# Edits to a minibinder against aspartate 1-decarboxylase

The binder covers a surface of aspartate 1-decarboxylase made up of a short helix, an exposed strand near the C-terminus, and neighbouring loops and strands rich in arginine. All structures and binding outcomes described here are computed rather than measured.

Target sequence: MLRQFLMAKIHGGTVTRCDLNYEGSCGLGEELLQASGIRPLEKVLVLNVSTGNRLETYAIRSATRGEIALNGAAARYASPGDKVIIIAFAILSDSEIATHRARILILNDRNQIKSAKLQRVSAR

Starting 63-residue binder: EKYEVFIEYDDKGNIIFLLVNEDEIKAVISVDKNGKEVDAYFFPGVDEKEARRIVKEELKKLR

Co-folded model of the target and the binder:
Amino acid sequence: MLRQFLMAKIHGGTVTRCDLNYEGSCGLGEELLQASGIRPLEKVLVLNVSTGNRLETYAIRSATRGEIALNGAAARYASPGDKVIIIAFAILSDSEIATHRARILILNDRNQIKSAKLQRVSAR
Amino acid sequence: EKYEVFIEYDDKGNIIFLLVNEDEIKAVISVDKNGKEVDAYFFPGVDEKEARRIVKEELKKLR
């Protein structure tokens, strides 16, 4: 059986840029990608805490440290300064669940990683 | 100083080392395929020299 589980959550992010003229994506600084384990082209859910909007898009690499950019059509869902939660999910087989560890990142107001924790799936 | 080390590979072929203590990530150190450090994050209180030493030891095990 395949089930979806949290793979990564970036909590407390601040949108740094909205670019309508770029392809639809969520731009993340390299350090955010590496610490979260989210890869370029991976599907992400972006929850805008400031507006209540949410959208599904894909991650891309940004050269700018601390960047959280919403590009293309995604740019209509946010303004710079909005607070967001970025979530990626893993599809796991039953044999993968016991060793799976989700990554929970908490950012400060400058999108610096304040804490990063591994969270295991509890046994049934 | 006692870390569980997790190893991942990114889409550029870098090796990403996560140094974890009690389920908290304390350092994220990335090296390229030649073993050269390309990025690093150290959380407060981390001995950066010790973290890099641990990564060098782990890298030797992969080669």
């Amino acid at each position: 059986m395949l089930r979806q589980f949290l793979m990564a959550k970036i909590h407390g992010g601040t949108v740094t840029r909205c670019d309508l003229n770029y392809e639809g994506s969520c731009g993340l600084g390299e350090e955010l990608l590496q610490a979260s384990g989210i890869r370029p082209l991976e599907k992400v859910l972006v929850l805008n805490v400031s507006t209540g909007n949410r959208l599904e898009t894909y991650a891309i690499r940004s050269a700018t440290r601390g960047e959280i950019a919403l590009n293309g059509a995604a740019a209509r869902y946010a303004s710079p300064g909005d607070k967001v939660i970025i979530i990626a999910f893993a599809i796991l087989s039953d044999s993968e669940i016991a060793t799976h560890r989700a990554r929970i990142l908490i950012l400060n107001d400058r999108n610096q990683i304040k804490s990063a924790k591994l969270q295991r799936v509890s046994a049934r | 100083e006692k870390y569980e080390v997790f190893i991942e590979y990114d889409d550029k072929g870098n090796i990403i080392f996560l140094l974890v203590n009690e389920d908290e990530i304390k350092a994220v150190i990335s090296v390229d395929k030649n073993g050269k450090e390309v990025d690093a994050y150290f959380f407060p209180g981390v001995d950066e020299k010790e973290a890099r030493r641990i990564v060098k030891e782990e890298l030797k095990k992969l080669r």

Each mutant is made from, and compared with, the best design so far, called the parent sequence.

## Phe43 to Ile

Changing binder Phe43 to Ile improves predicted affinity. The ring of this loop residue lies against target Ile113, Lys114 and Ser115, whereas Ile only grazes the last two. Binder Ala40 gains a backbone hydrogen bond to target Arg65, while binder Phe6 and Asp11 lose packing. These contacts do not clearly explain the gain. The edit is carried forward.

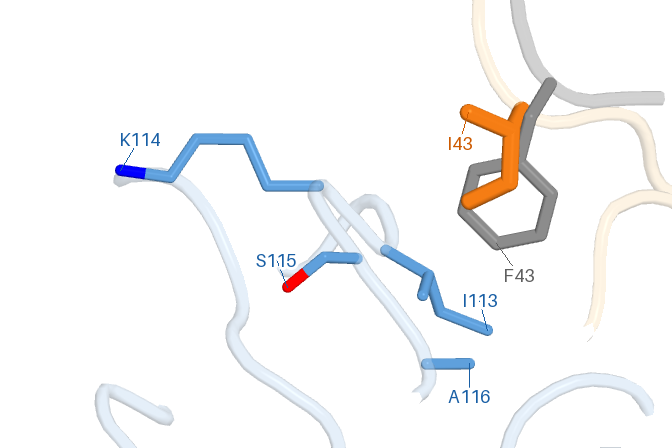
Phe43 to Ile, with the old side chain gray, the new one orange, and target Ile113, Lys114, Ser115 and Ala116 blue. Dashes in these pictures mark polar contacts in a single prediction; a bond that most other predictions lack is treated as absent in the text.

## Ile16 to Val

The Ile16 to Val mutant is predicted to bind about as well as the parent sequence. The shorter side chain, in the binder's second strand, largely withdraws from target Gln34. A new hydrogen bond from binder Asp10 to that glutamine and restored packing by binder Phe6 may compensate. The edit is not kept.

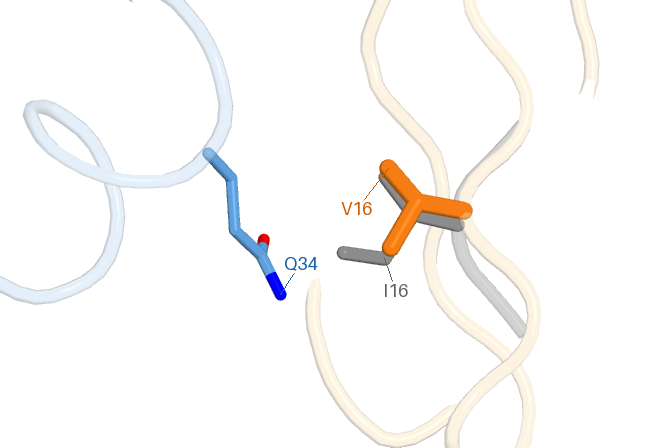
Ile16 to Val beside target Gln34.

## Phe6 to Val

Once Phe6 becomes Val, the binder is expected to grip the target more tightly. Both side chains merely brush target Arg101 from the first strand, so the contacts leave the improvement unexplained. Val6 joins the parent sequence.

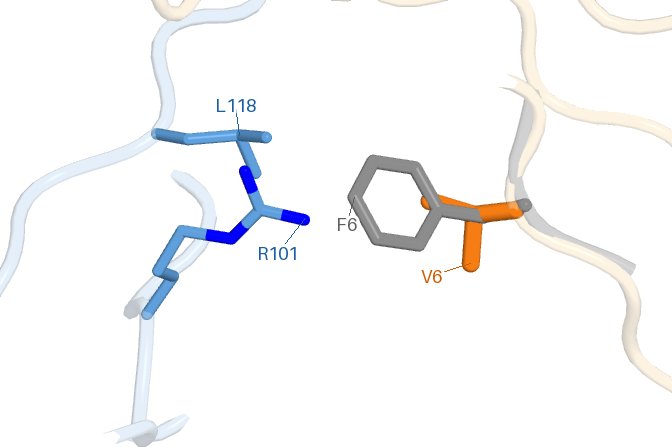
Phe6 to Val with target Arg101 and Leu118.

## Glu24 to Lys

When Glu24 is changed to Lys, the modelled interaction weakens greatly. Glu24, in the binder's third strand, forms a salt bridge with target Lys117. The mutant cannot be placed reliably on the target, so its contacts are unknown, although repulsion between the lysines is a plausible cause. Glu24 stays.

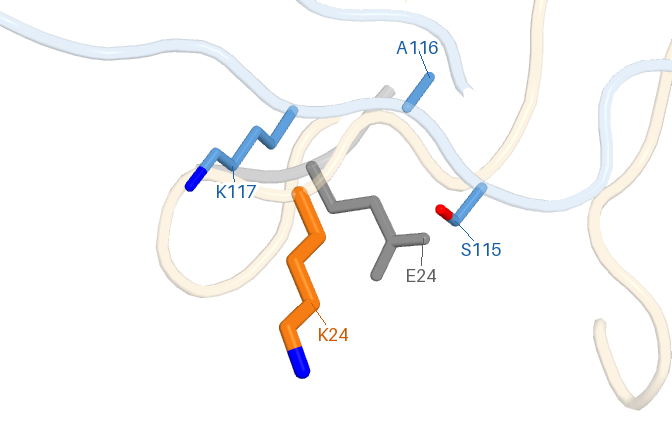
Glu24 to Lys with target Ser115, Ala116 and Lys117.

## Lys12 to Arg, Ser30 to Val and Asp39 to Pro

With Lys12 to Arg, Ser30 to Val and Asp39 to Pro in place, predicted engagement of the target is about the same. Binder Arg12 adds a salt bridge to target Glu30, and Val30 replaces a hydrogen bond to target Gln34 with packing. Pro39 gives up the salt bridge to target Arg65, while binder Asp23 gains one to target Arg120. Gains and losses may cancel, and the parent sequence stands.

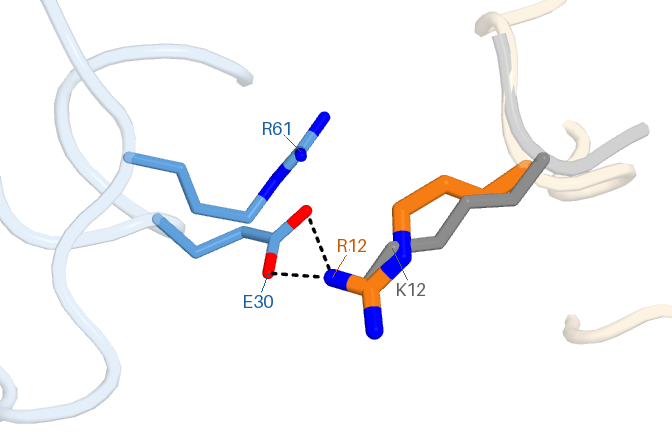
Lys12 to Arg with target Glu30 and Arg61.

## Ile25 to Leu

Ile25 to Leu is expected to make binding neither stronger nor weaker. This third-strand position keeps its backbone hydrogen bond to target Ala116, while its side chain trades target Leu118 for Ala35. Either aliphatic shape appears to support the strand pairing. Ile25 stays.

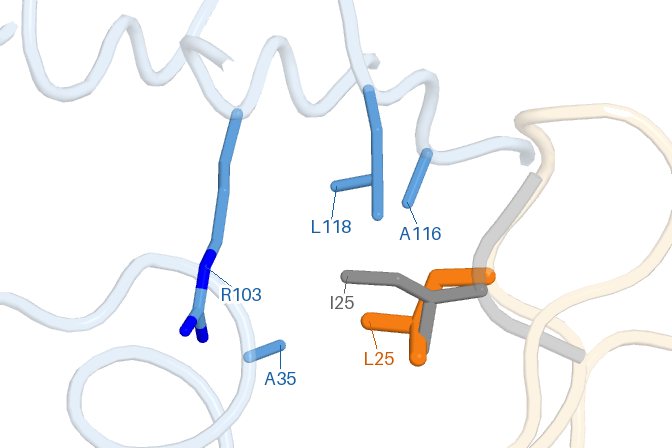
Ile25 to Leu with target Ala35, Arg103, Ala116 and Leu118.

## Glu24 to Ile

Changing Glu24 to Ile sharply worsens predicted affinity. The salt bridge to target Lys117 disappears, leaving only glancing contact with target Ala116 and Lys117. Since both a neutral and a positive replacement fare badly, the negative charge itself probably matters. The edit is dropped.

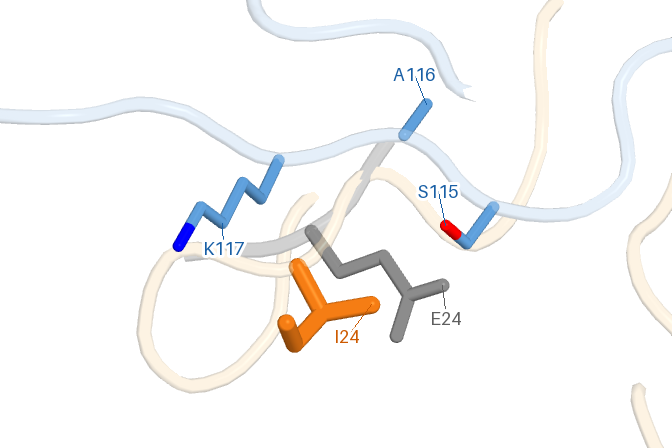
Glu24 to Ile with target Ser115, Ala116 and Lys117.

## Tyr9 to Arg, Lys12 to Arg and Ile16 to Val

Versus the parent sequence, the mutant combining Tyr9 to Arg, Lys12 to Arg and Ile16 to Val is predicted to be the stronger binder. Position 9 still bonds through the backbone to target Arg39, position 12 rests on target Arg61, and position 16 on target Gln34. Nearby, binder Asp10 gains a hydrogen bond to target Gln34 and Asp11 settles against target Pro40, suggesting a better-seated loop. No single edit can be credited, and all three are carried forward.

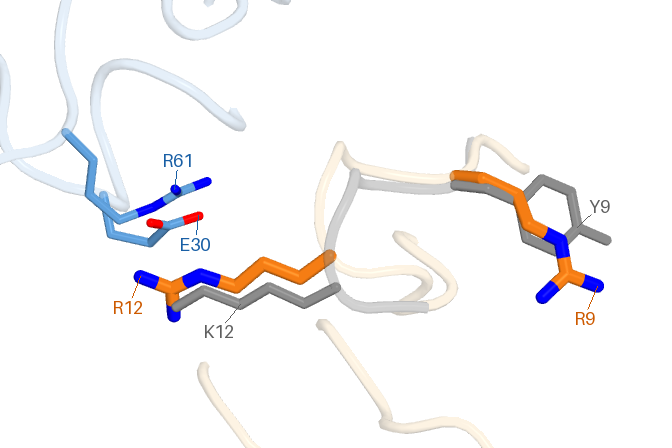
Lys12 to Arg and Tyr9 to Arg with target Glu30 and Arg61.

## Arg12 to His

Once Arg12 to His is introduced, the computed interaction weakens. In this binder loop, Arg lies against target Arg61 despite their like charges. His keeps that contact and adds a hydrogen bond, so the contacts do not account for the loss. Arg12 stays.

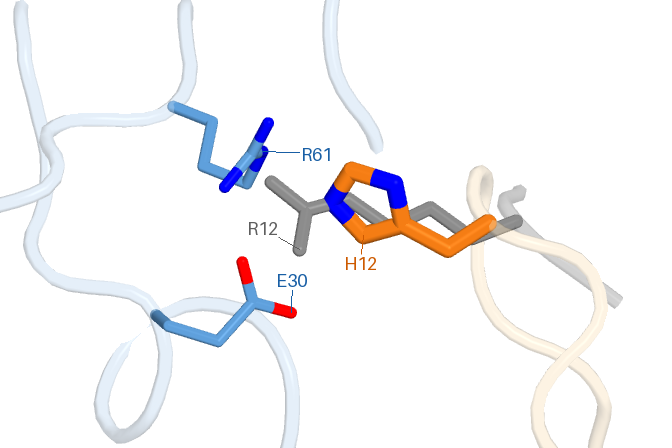
Arg12 to His with target Glu30 and Arg61.

## Asp11 to Tyr

With Asp11 to Tyr, the binder is predicted to engage the target less well. Tyr preserves the loop's contact with target Pro40 but cannot form the salt bridge to target Arg61, and binder Arg12 also loses its packing there. The carboxylate may help these arginines sit together. The edit is dropped.

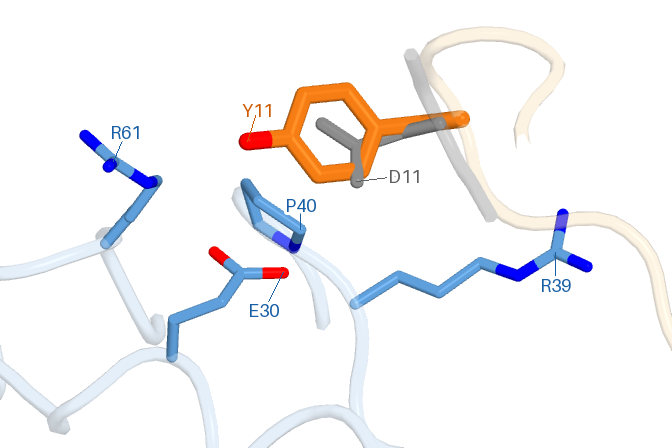
Asp11 to Tyr with target Glu30, Arg39, Pro40 and Arg61.

## Asp23 to Trp, Val28 to Ile and Asp39 to His

The expected effect of Asp23 to Trp, Val28 to Ile and Asp39 to His is weaker binding. Binder Trp23 keeps the backbone hydrogen bond to target Leu118 but loses a salt bridge to target Arg101. Ile28 reaches target Gln34 as well as Ala35, and His39 exchanges the bridge to target Arg65 for contact with target Glu30. The lost charge pairs may outweigh the added packing, though no edit is isolated. None is kept.

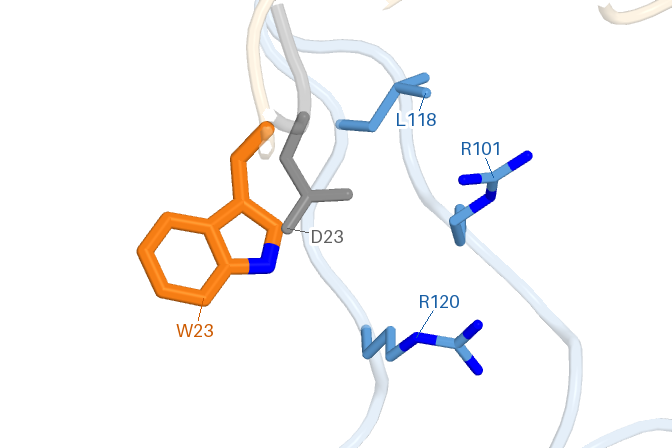
Asp23 to Trp with target Arg101, Leu118 and Arg120.

## Arg9 to Lys, Asp10 to Asn, Arg12 to Glu and Ser30 to Val

Combining Arg9 to Lys, Asp10 to Asn, Arg12 to Glu and Ser30 to Val roughly maintains predicted affinity. Binder Lys9 loses the backbone bond to target Arg39. Asn10 and Val30 lose hydrogen bonds to target Gln34, although Val30 leans against it. Glu12 forms a salt bridge with target Arg61 but places a negative charge near target Glu30, just as Asn10 removes one. These changes may offset each other, and the parent sequence stands.

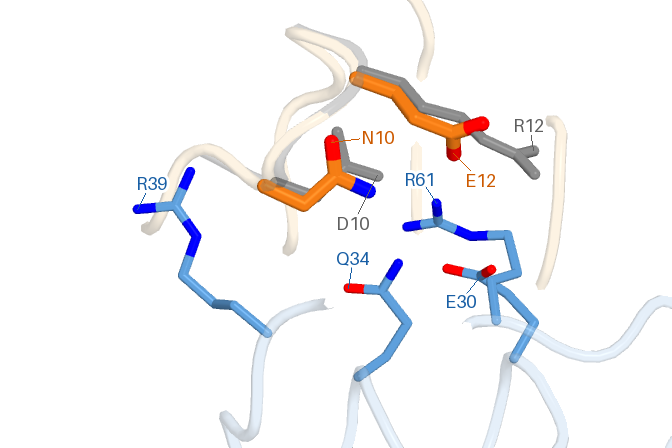
Arg12 to Glu and Asp10 to Asn with target Glu30, Gln34, Arg39 and Arg61.

## Glu4 to Met, Asp11 to Gln, Ser30 to Gln and Tyr41 to Glu

The mutant carrying Glu4 to Met, Asp11 to Gln, Ser30 to Gln and Tyr41 to Glu is predicted to be a far weaker binder. Met4 and Gln11 lose the salt bridges to target Arg101 and Arg61, respectively, and Gln30 loses the hydrogen bond to target Gln34. Binder Glu41 gains a bridge to target Arg65 but forfeits the hydrogen bond to the backbone of target Ile113. The losses probably accumulate, and all four edits are dropped.

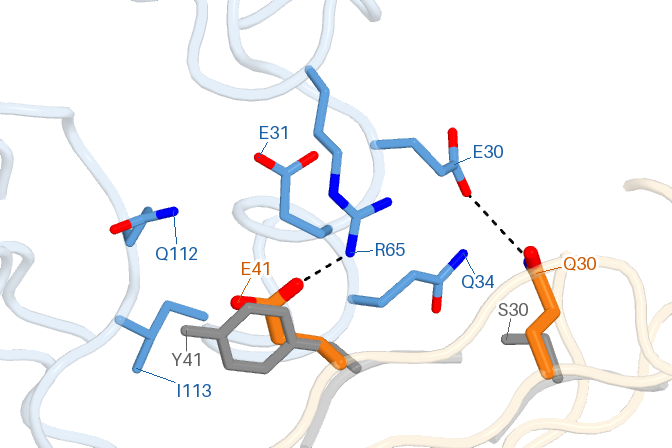
Tyr41 to Glu and Ser30 to Gln with target Glu31, Gln34, Arg65 and Ile113.

## Arg9 to Gln, Asp10 to Asn, Ser30 to Val and Arg63 to Gln

After Arg9 to Gln, Asp10 to Asn, Ser30 to Val and Arg63 to Gln, the binder is expected to hold the target more tightly. Binder Gln9 retains the backbone bond to target Arg39. Asn10 gives up a hydrogen bond to target Gln34 but removes a negative charge beside target Glu30. Val30 rests against target Gln34, Gln63 makes no lasting contact, and binder Ile43 gains packing with target Ser115. Reduced repulsion may contribute, but Asn10 and Val30 bring no net gain in an earlier combination, so credit belongs to the set. All four are carried forward.

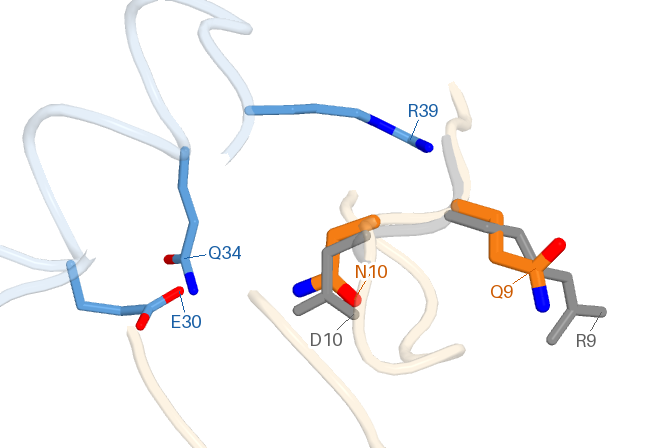
Asp10 to Asn and Arg9 to Gln with target Glu30, Gln34 and Arg39.

## Tyr41 to Arg

When Tyr41 becomes Arg, the modelled interaction weakens. From the binder's fourth strand, Arg still contacts target Glu31 and Ile113 but lacks the tyrosine's hydrogen bond to the Ile113 backbone. Binder Ile43 also loses its packing against target Ile113 and Ser115, suggesting that the tyrosine anchors this corner. Tyr41 stays.

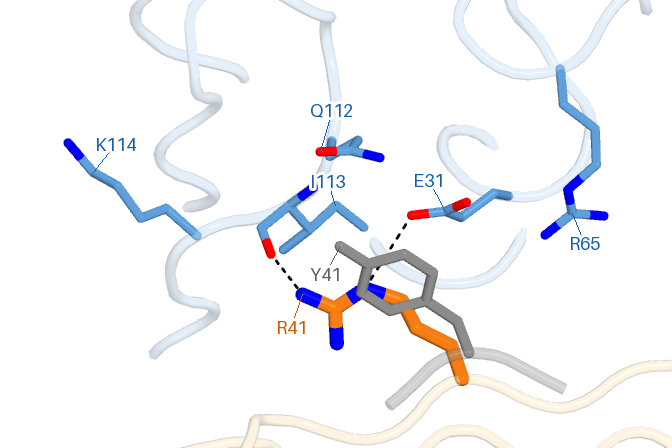
Tyr41 to Arg with target Glu31, Arg65 and Ile113.

## Asp39 to Ala

With Asp39 to Ala in place, predicted engagement is worse than for the parent sequence. The fourth-strand salt bridge to target Arg65 vanishes, and binder Tyr41 shifts from target Ile113 to Gln34. Because the Pro39 combination tolerates losing this bridge, the tyrosine's displacement may be part of the cost. The edit is dropped.

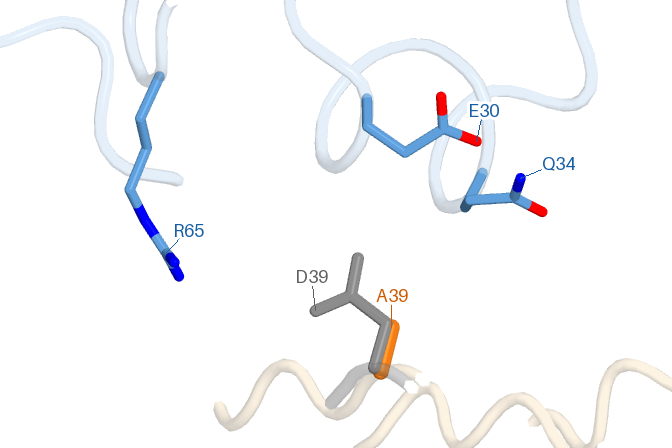
Asp39 to Ala with target Glu30, Gln34 and Arg65.

## The final design and the target's preferences

The best design carries Phe6 to Val, Tyr9 to Gln, Asp10 to Asn, Lys12 to Arg, Ile16 to Val, Ser30 to Val, Phe43 to Ile and Arg63 to Gln. It is predicted to bind far better than the starting binder, with a confidently modelled interface.

Final binder: EKYEVVIEQNDRGNIVFLLVNEDEIKAVIVVDKNGKEVDAYFIPGVDEKEARRIVKEELKKLQ

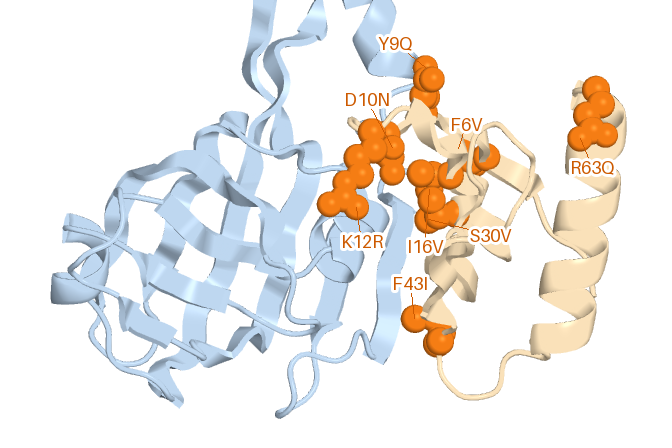
The final complex, with the target pale blue, the binder pale orange and side chains that differ from the start as orange spheres.

The predictions favor acidic binder residues facing the target's basic ones. The clearest case is Glu24 opposite target Lys117, followed by Asp11 opposite target Arg61 and Asp39 opposite target Arg65. Binder Glu4 and Asp23 fit this pattern but are edited only in combinations.

They also favor Tyr at binder position 41, hydrogen-bonded to the backbone of target Ile113, and aliphatic side chains over Phe at positions 6 and 43. Binder positions 23 and 25 pair with the backbone of target Leu118 and Ala116, with Ile or Leu equally suitable at 25. Against target Gln34 and Ala35, the best design places valine at 30 and 28, with neutral Asn10 nearby.

The changes to avoid, according to the predictions, are removing the charge at binder position 24, trading salt bridges for bulk, placing His at 12, and disturbing the Tyr41 hydrogen bond.